The target is a DNA primase/polymerase bifunctional N-terminal domain-containing protein from an unclassified Streptomyces, possibly just one domain of it.

Target sequence: MIESTAETAMQWLASAAPDPRACRQQWEDNPFTTVLLPAGLRWDVLLVPGRLGYAVFDLLERRSGAPGPVLADIAGARIGVFVPPGSTEHWPRDVSWTAGLDTWIWVPCPGRAAREAHWLVPPDGNGTLNDPDVVEEVLLEATTPTASPCA

Starting nanobody, numbered sequentially along the chain: QVQLQESGGGLVQAGGSLRLSCAASGTTLPIIAMGWYRQAPGKERELVAGIYNDGSTFYADSVKGRFTISRDNAKNTVYLQMNSLKPEDTAVYYCAVLQPVPDDPYVARLYWGQGTQVTVSS

In silico complex, binder last:
């Protein structure tokens, strides 16, 4: 049987868990919940507040034909942009926050809506992550005042 | 911030047993999970065993059947019974607790103890 993209994505996400089979079982038993997964191992998560986060997401879609995983919480408080571990260490800290080692994130099952969070771009199951150079460029554009228009 | 007090490490012969304990204090925040990590020289720190609030447990494959984790929720204390110890179990063992972050329902943070040495001689 050919695995669906959602099944492959779930397996890839669960691979970050201490017990991947238990993680998949939690989602199978309650598909509308989130599971707490450690950042810093397979991916880091750039957490971008509210309106800035959605601006970053819009620019990512325009610049990347196939962006990596992007998560939104249901309150709209933050957008989580999944990036390679350690790839944002040199970034300015005053405009964003990166969840890495020692931080865990509540993550919904791909292909299912959770009450607390949902995927704007679900994982593809192949380990694709957002390009940190593109994300940095987009973040700077979203936070930087535009240059004066040409007269 | 949560404070962790570890005890029970030491030197033991291969095939022997040790029991680690760790008490968490200094916090009013709930503890989502407690567990043990270990770090051998030259290796990455790895999760060994964990226990969640609901009593469900996790064990690394390398310790399944030999190690048993348990928790006394009234005392916020976690125990690791380590049996049939092998030289490859030699490491610094770190107690860890996972807690919510105030005002951020989507993130939790892992806090570590200072570590206790376990040495298993052949």
């Amino acid at each position: 049987m050919i695995e669906s993209t959602a099944e492959t994505a779930m397996q890839w996400l669960a691979s970050a868990a201490p017990d991947p089979r238990a993680c998949r079982q939690q989602w199978e038993d309650n598909p509308f919940t989130t599971v707490l997964l450690p950042a810093g191992l397979r991916w880091d998560v750039l957490l971008v507040p509210g309106r800035l986060g959605y601006a970053v997401f819009d620019l990512l879609e325009r610049r990347s034909g196939a962006p990596g995983p992007v998560l939104a919480d249901i309150a709209g408080a933050r957008i989580g942009v999944f990036v390679p571990p350690g790839s944002t260490e040199h970034w300015p800290r005053d405009v964003s926050w990166t969840a890495g080692l020692d931080t865990w994130i509540w993550v919904p099952c791909p292909g299912r809506a959770a009450r607390e969070a949902h995927w704007l771009v679900p994982p593809d199951g192949n380990g694709t992550l957002n390009d940190p150079d593109v994300v940095e460029e987009v973040l700077l554009e979203a936070t930087t005042p535009t240059a004066s228009p040409c007269a | 911030q949560v404070q962790l007090q570890e005890s029970g490490g030491g030197l033991v012969q291969a095939g022997g047993s040790l029991r680690l304990s760790c008490a968490a204090s200094g916090t009013t925040l709930p503890i989502i999970a407690m567990g043990w990590y270990r770090q051998a020289p030259g290796k990455e720190r790895e999760l060994v065993a964990g226990i969640y609030n609901d009593g469900s447990t996790f064990y690394a494959d390398s310790v399944k059947g030999r190690f048993t984790i348990s928790r006394d929720n009234a005392k916020n204390t976690v125990y690791l019974q380590m049996n049939s110890l092998k030289p490859e179990d030699t490491a610094v063992y770190y107690c860890a607790v996972l807690q919510p972050v105030p005002d951020d329902p989507y993130v939790a943070r892992l806090y570590w103890g200072q570590g206790t040495q376990v040495t298993v001689s052949s």

All structures and binding effects here are computed predictions, not experimental measurements.

Q: What do the CDR3 substitutions p.Ala108Phe and p.Leu110Asn do?

A: This step is expected to hurt binding. Both positions keep their backbone hydrogen bonds, to target Trp104 and Asp102 respectively, and Phe108 reaches target Trp106. However, binder Leu98 loses target Leu36 and binder Tyr106 loses target Asp73, suggesting that the larger ring displaces its neighbours.

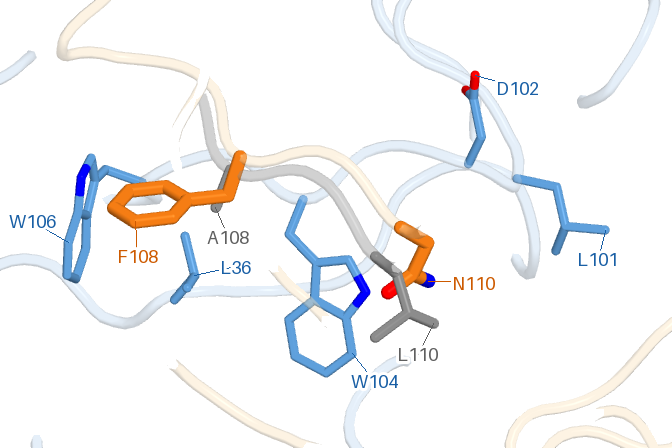
Substitutions p.Ala108Phe and p.Leu110Asn near target Leu36, Asp102 and Trp104, with old side chains gray, new ones orange and target residues blue. Each close-up shows one of several predicted models, with close polar atoms joined by dashes; a bond that most other predictions lack is treated as absent in the text.

Q: What about p.Ser56Arg in CDR2 with p.Val107Leu in CDR3?

A: The pair is expected to enhance affinity and becomes the running best. Ser56 has no steady contact, whereas the longer Arg56 hydrogen-bonds to target Gln26. Leu107 still rests on target Thr103 and Ile105 but trades Trp97 for Leu47, a suitably hydrophobic partner. Either substitution could be responsible.

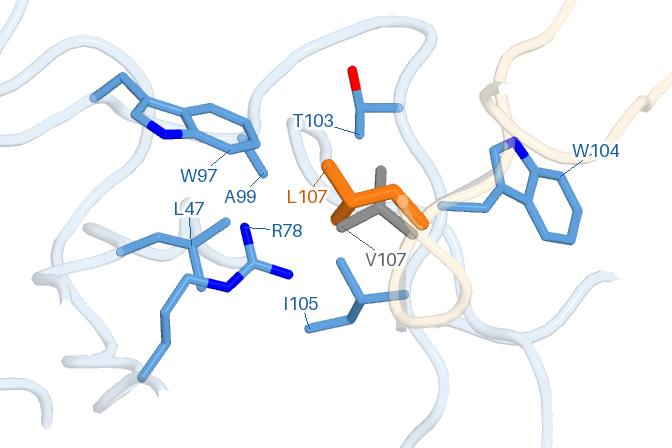
Substitution p.Val107Leu among target Leu47, Trp97, Thr103 and Ile105.

Q: How does p.Phe58Val in CDR2 fare with p.Leu110Glu?

A: The variant is expected to be a much weaker binder. Phe58 lies against target Pro18, while the smaller valine only grazes target Asp19. Glu110 gains a hydrogen bond to target Trp104 but brings negative charge beside target Asp102, against which binder Trp112 stops packing. Lost packing and repulsion probably both matter.

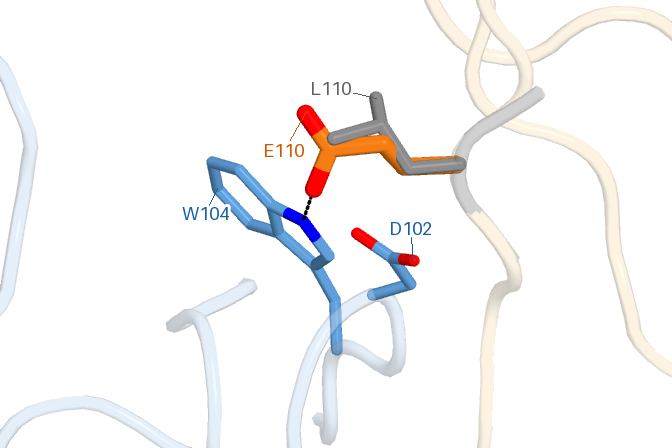
Substitution p.Leu110Glu beside target Asp102 and Trp104.

Q: What follows from p.Tyr106Arg and p.Leu107Thr in CDR3?

A: Affinity is expected to stay about level, so the running best stands. Arg106 forms a salt bridge with target Asp73, but gives up tyrosine's backbone bond to target Trp106 and its packing on Leu47 and Leu71. Thr107 also loses target Leu47. The gains and losses may cancel.

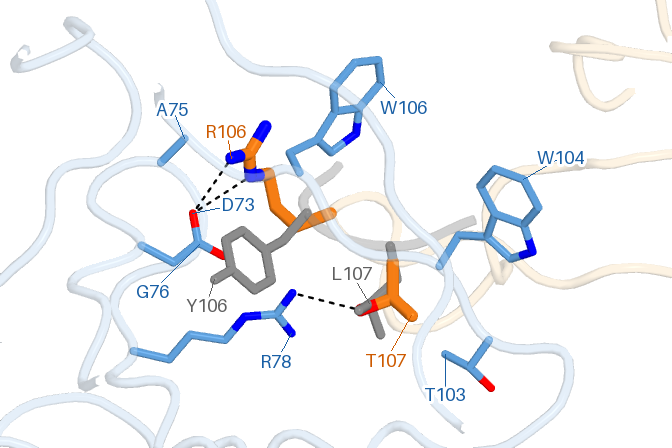
Substitutions p.Tyr106Arg and p.Leu107Thr near target Asp73, Thr103 and Trp106.

Q: What happens with p.Phe58Tyr, p.Tyr106Lys, p.Leu107Asp and p.Ala108Leu together?

A: They are expected to reduce affinity sharply. The variant cannot be placed reliably on the target, so its contacts offer no explanation. One plausible cost is putting charged aspartate where Leu107 meets hydrophobic target Leu47 and Ile105.

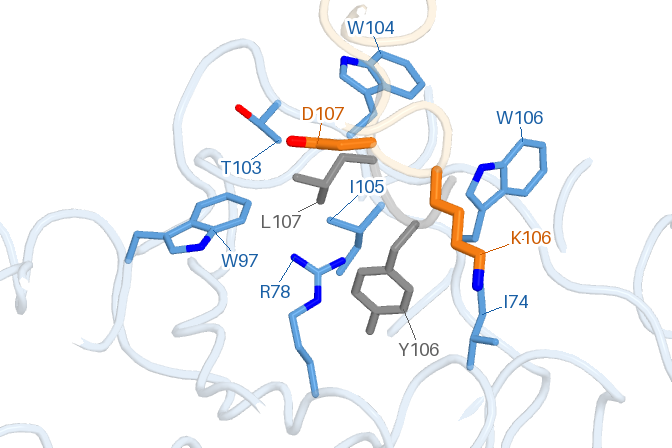
Substitutions p.Tyr106Lys and p.Leu107Asp laid onto the earlier design's pose, near target Thr103, Ile105 and Trp106.

Q: What is the effect of p.Asp104Val and p.Pro105Ile in CDR3?

A: A weaker binder is expected. Valine touches target Arg78 but cannot reproduce aspartate's salt bridge. Ile105 only brushes target Trp106, losing the hydrogen bond made by proline's backbone, and binder Ile32 leaves target Leu36. Proline's rigidity may help shape this loop.

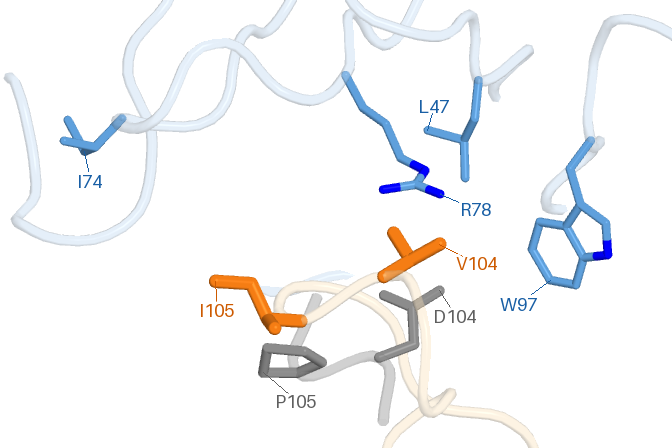
Substitutions p.Asp104Val and p.Pro105Ile near target Leu47, Arg78 and Trp97.

Q: What do p.Leu29Gly and p.Ile32Tyr in CDR1 do with p.Asp103Gly and p.Tyr106Leu in CDR3?

A: They are expected to make little difference and are not kept. Neither glycine replaces a steady contact. Tyr32 adds target Trp106 to its contact with Leu36, perhaps compensating for Leu106, which loses target Leu47 and Leu71 while keeping Asp73 and the backbone bond.

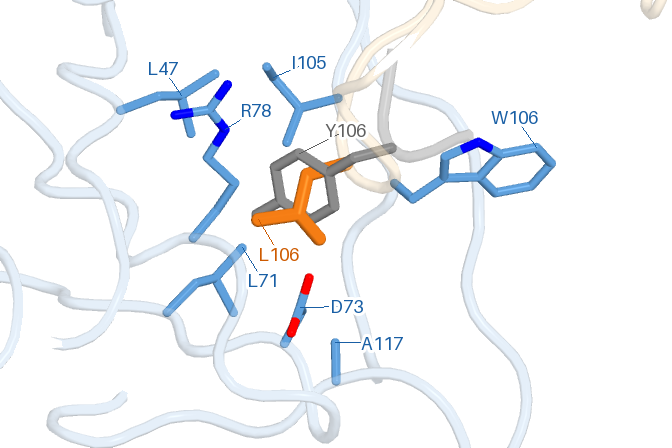
Substitution p.Tyr106Leu near target Leu47, Leu71, Asp73 and Trp106.

Q: And p.Phe58Leu with p.Tyr106Val?

A: This step is expected to hurt considerably. Leu58 touches target Pro18 and Asp19, and Val106 keeps much the same contacts as Leu106 in the previous step, so contacts alone do not explain the size of the drop. A flat aromatic ring may suit target Pro18 better than leucine does.

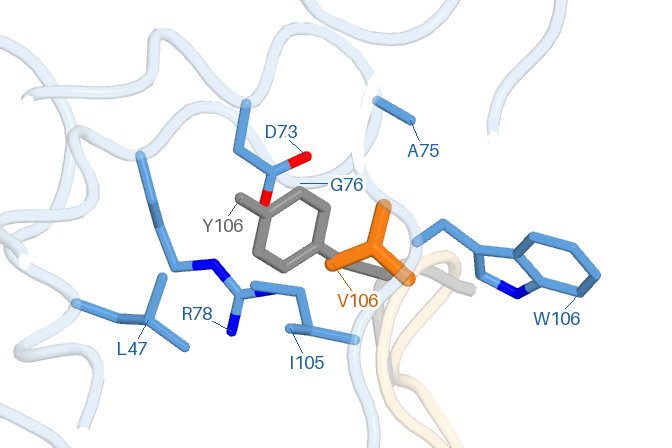
Substitution p.Tyr106Val near target Leu47, Asp73 and Trp106.

Q: How do p.Pro105Leu and p.Leu107Met compare with the running best?

A: They are expected to reduce affinity. Met107 keeps leucine's partners, target Leu47, Thr103 and Ile105. Leu105, like isoleucine earlier, loses the hydrogen bond to target Trp106. That repeated loss suggests proline matters, though neither step changes it alone.

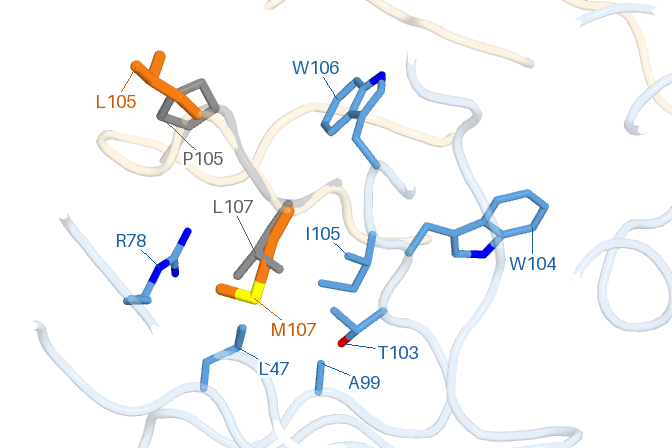
Substitutions p.Pro105Leu and p.Leu107Met near target Leu47, Ile105 and Trp106.

Q: What comes of p.Pro30Ile in CDR1 with p.Tyr106Asn, p.Leu107Val and p.Leu110Gln?

A: Binding is expected to be roughly unchanged, and the running best stays. Position 30 remains out of steady contact. Asn106 and Val107 both lose target Leu47, but Asn106 adds a hydrogen bond to the backbone of target Trp106, and Gln110 adds one to target Trp104. These polar contacts may offset the lost packing.

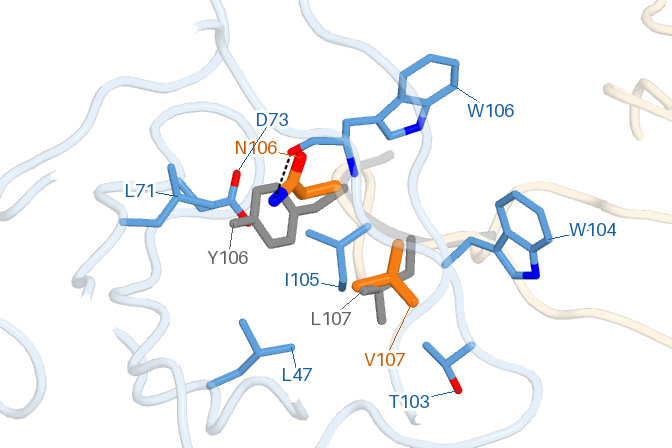
Substitutions p.Tyr106Asn and p.Leu107Val near target Leu47, Asp73, Ile105 and Trp106.

Q: What results from p.Arg56Ile and p.Leu110Met?

A: The result is expected to be a weaker binder. Isoleucine cannot make arginine's hydrogen bond to target Gln26 and finds no other steady partner. Met110 keeps target Asp102 and adds packing on Trp104, so losing arginine seems the likelier cause.

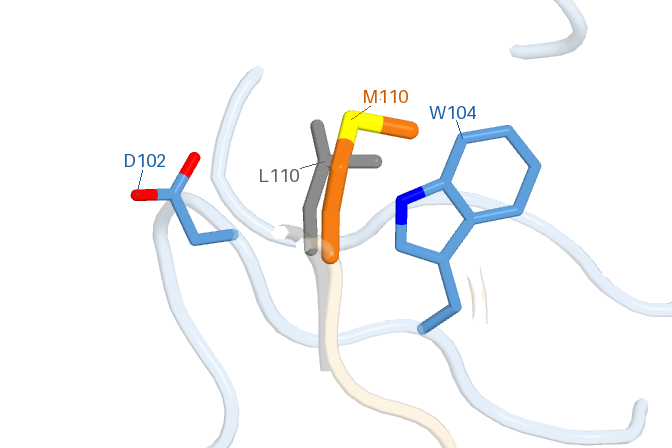
Substitution p.Leu110Met beside target Asp102 and Trp104.

Q: How do p.Leu98Phe, p.Asp104Tyr, p.Ala108Trp and p.Leu110Ile, all in CDR3, fare?

A: A large reduction in affinity is expected. No dependable binding arrangement emerges, leaving the cause uncertain. Binder Leu98 and Ala108 both sit against target Leu36, so enlarging them together may overcrowd that spot.

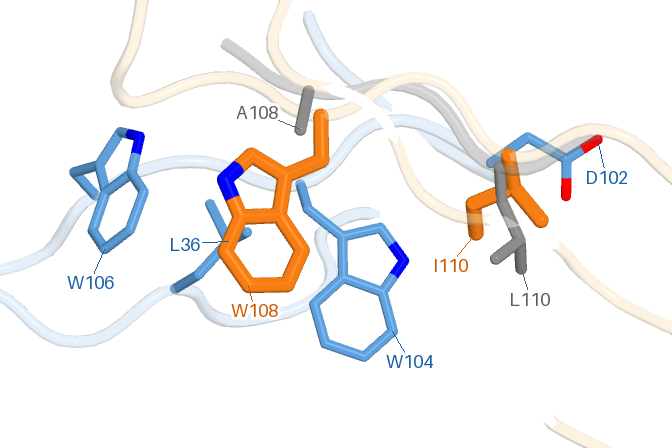
Substitutions p.Ala108Trp and p.Leu110Ile laid onto the earlier design's pose, near target Leu36, Asp102 and Trp104.

Q: What about p.Pro30Ile, p.Ile32Leu and p.Ala33Leu in CDR1 with p.Leu110Arg?

A: This combination is expected to help, and all four substitutions join the running best. Arg110 keeps the backbone bond to target Asp102 and adds a salt bridge. Leu33 reaches the ring of target Trp104, where alanine has no steady contact. These gains plausibly drive the result, since Ile30 makes no steady contact and Leu32 loosens its hold on target Leu36.

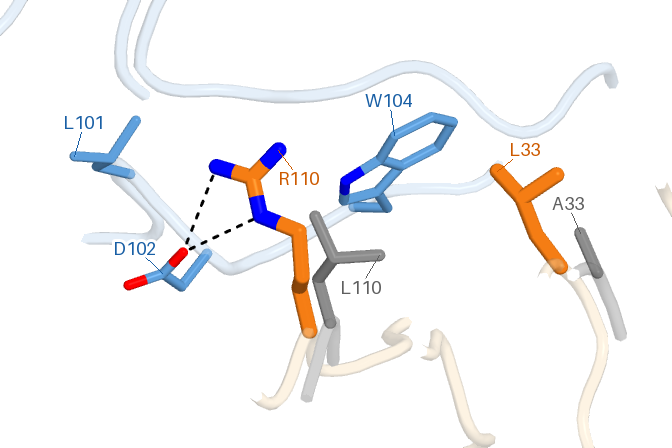
Substitutions p.Leu110Arg and p.Ala33Leu near target Leu101, Asp102 and Trp104.

Q: What do p.Tyr106Asn and p.Arg109Gly in CDR3 do?

A: They are expected to hurt severely. The variant has no trustworthy position on the target. Arg109 only skims target Asp102 and Thr103, but Asn106 is tolerated in an earlier combination, so glycine's flexibility may be unsettling the loop.

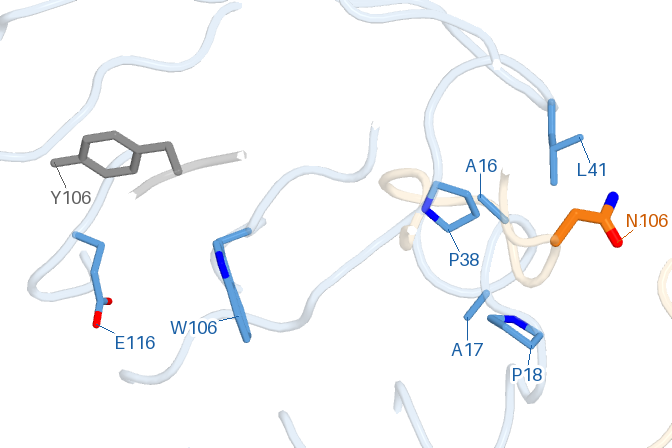
Substitution p.Tyr106Asn laid onto the earlier design's pose, near target Trp106 and Glu116.

Q: How does p.Tyr52Trp in CDR2 fare with p.Tyr106Gln?

A: The variant is expected to be a stronger binder and becomes the running best. Tyr52 hardly reaches target Pro18 and Trp104, whereas the broader Trp52 settles against Leu36 and Trp104. Gln106 exchanges target Glu116 for Ala75, keeping Asp73 and the backbone bond to Trp106. Fuller hydrophobic packing is a likely reason, though the two effects are not separated.

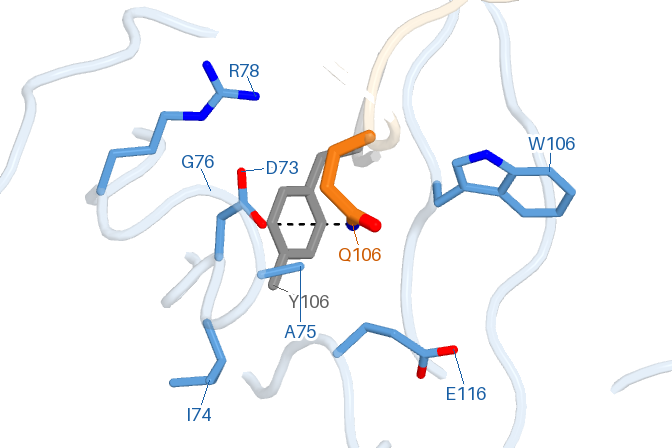
Substitution p.Tyr106Gln near target Asp73, Ala75, Trp106 and Glu116.

Q: What is the effect of p.Asp104Tyr and p.Ala108Glu?

A: Affinity is expected to hold about steady, so neither is kept. Tyr104 replaces the salt bridge with packing on target Leu47, Arg78 and Trp97, perhaps an even trade. Glu108 preserves alanine's contact with target Leu36 and its backbone bond to Trp104.

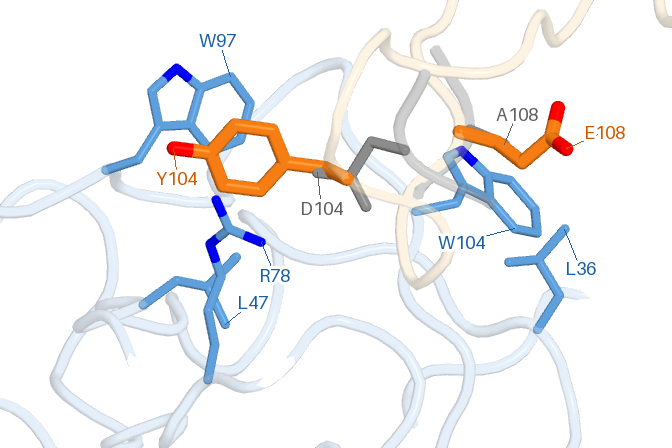
Substitutions p.Asp104Tyr and p.Ala108Glu near target Leu36, Arg78, Trp97 and Trp104.

The best design overall carries p.Pro30Ile, p.Ile32Leu, p.Ala33Leu, p.Tyr52Trp, p.Ser56Arg, p.Tyr106Gln, p.Val107Leu and p.Leu110Arg. It is expected to be a much stronger binder than the starting nanobody.

Final sequence: QVQLQESGGGLVQAGGSLRLSCAASGTTLIILLMGWYRQAPGKERELVAGIWNDGRTFYADSVKGRFTISRDNAKNTVYLQMNSLKPEDTAVYYCAVLQPVPDDPQLARRYWGQGTQVTVSS

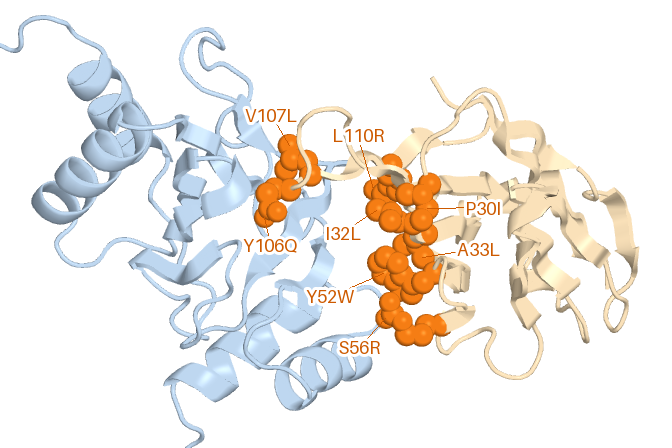
The final complex, with the target pale blue, the binder pale orange and side chains that differ from the start as orange spheres.

For this target, the predictions favor a CDR3 whose backbone at 106, 108 and 110 hydrogen-bonds to target Trp106, Trp104 and Asp102. They favor hydrophobic cover over target Leu36 and Trp104, supplied by binder Leu33, Trp52, Leu98 and Ala108, with Leu107 against target Leu47 and Ile105. Binder Phe58 and framework Leu47 cover target Pro18.

Complementary charges also suit the modelled interface. Binder Arg110 pairs with target Asp102, which also hydrogen-bonds to binder Trp112, and binder Asp104 pairs with target Arg78, although tyrosine can stand in at 104. Position 106 accepts varied side chains. Arg56 seems worth keeping, though its bond to target Gln26 is not among the final contacts.

The predictions disfavor replacing binder Phe58, Pro105 or Arg109, placing large hydrophobic residues at 108, and putting acidic residues at 107 or 110. Each of these lessons is inferred from substitutions made in combination.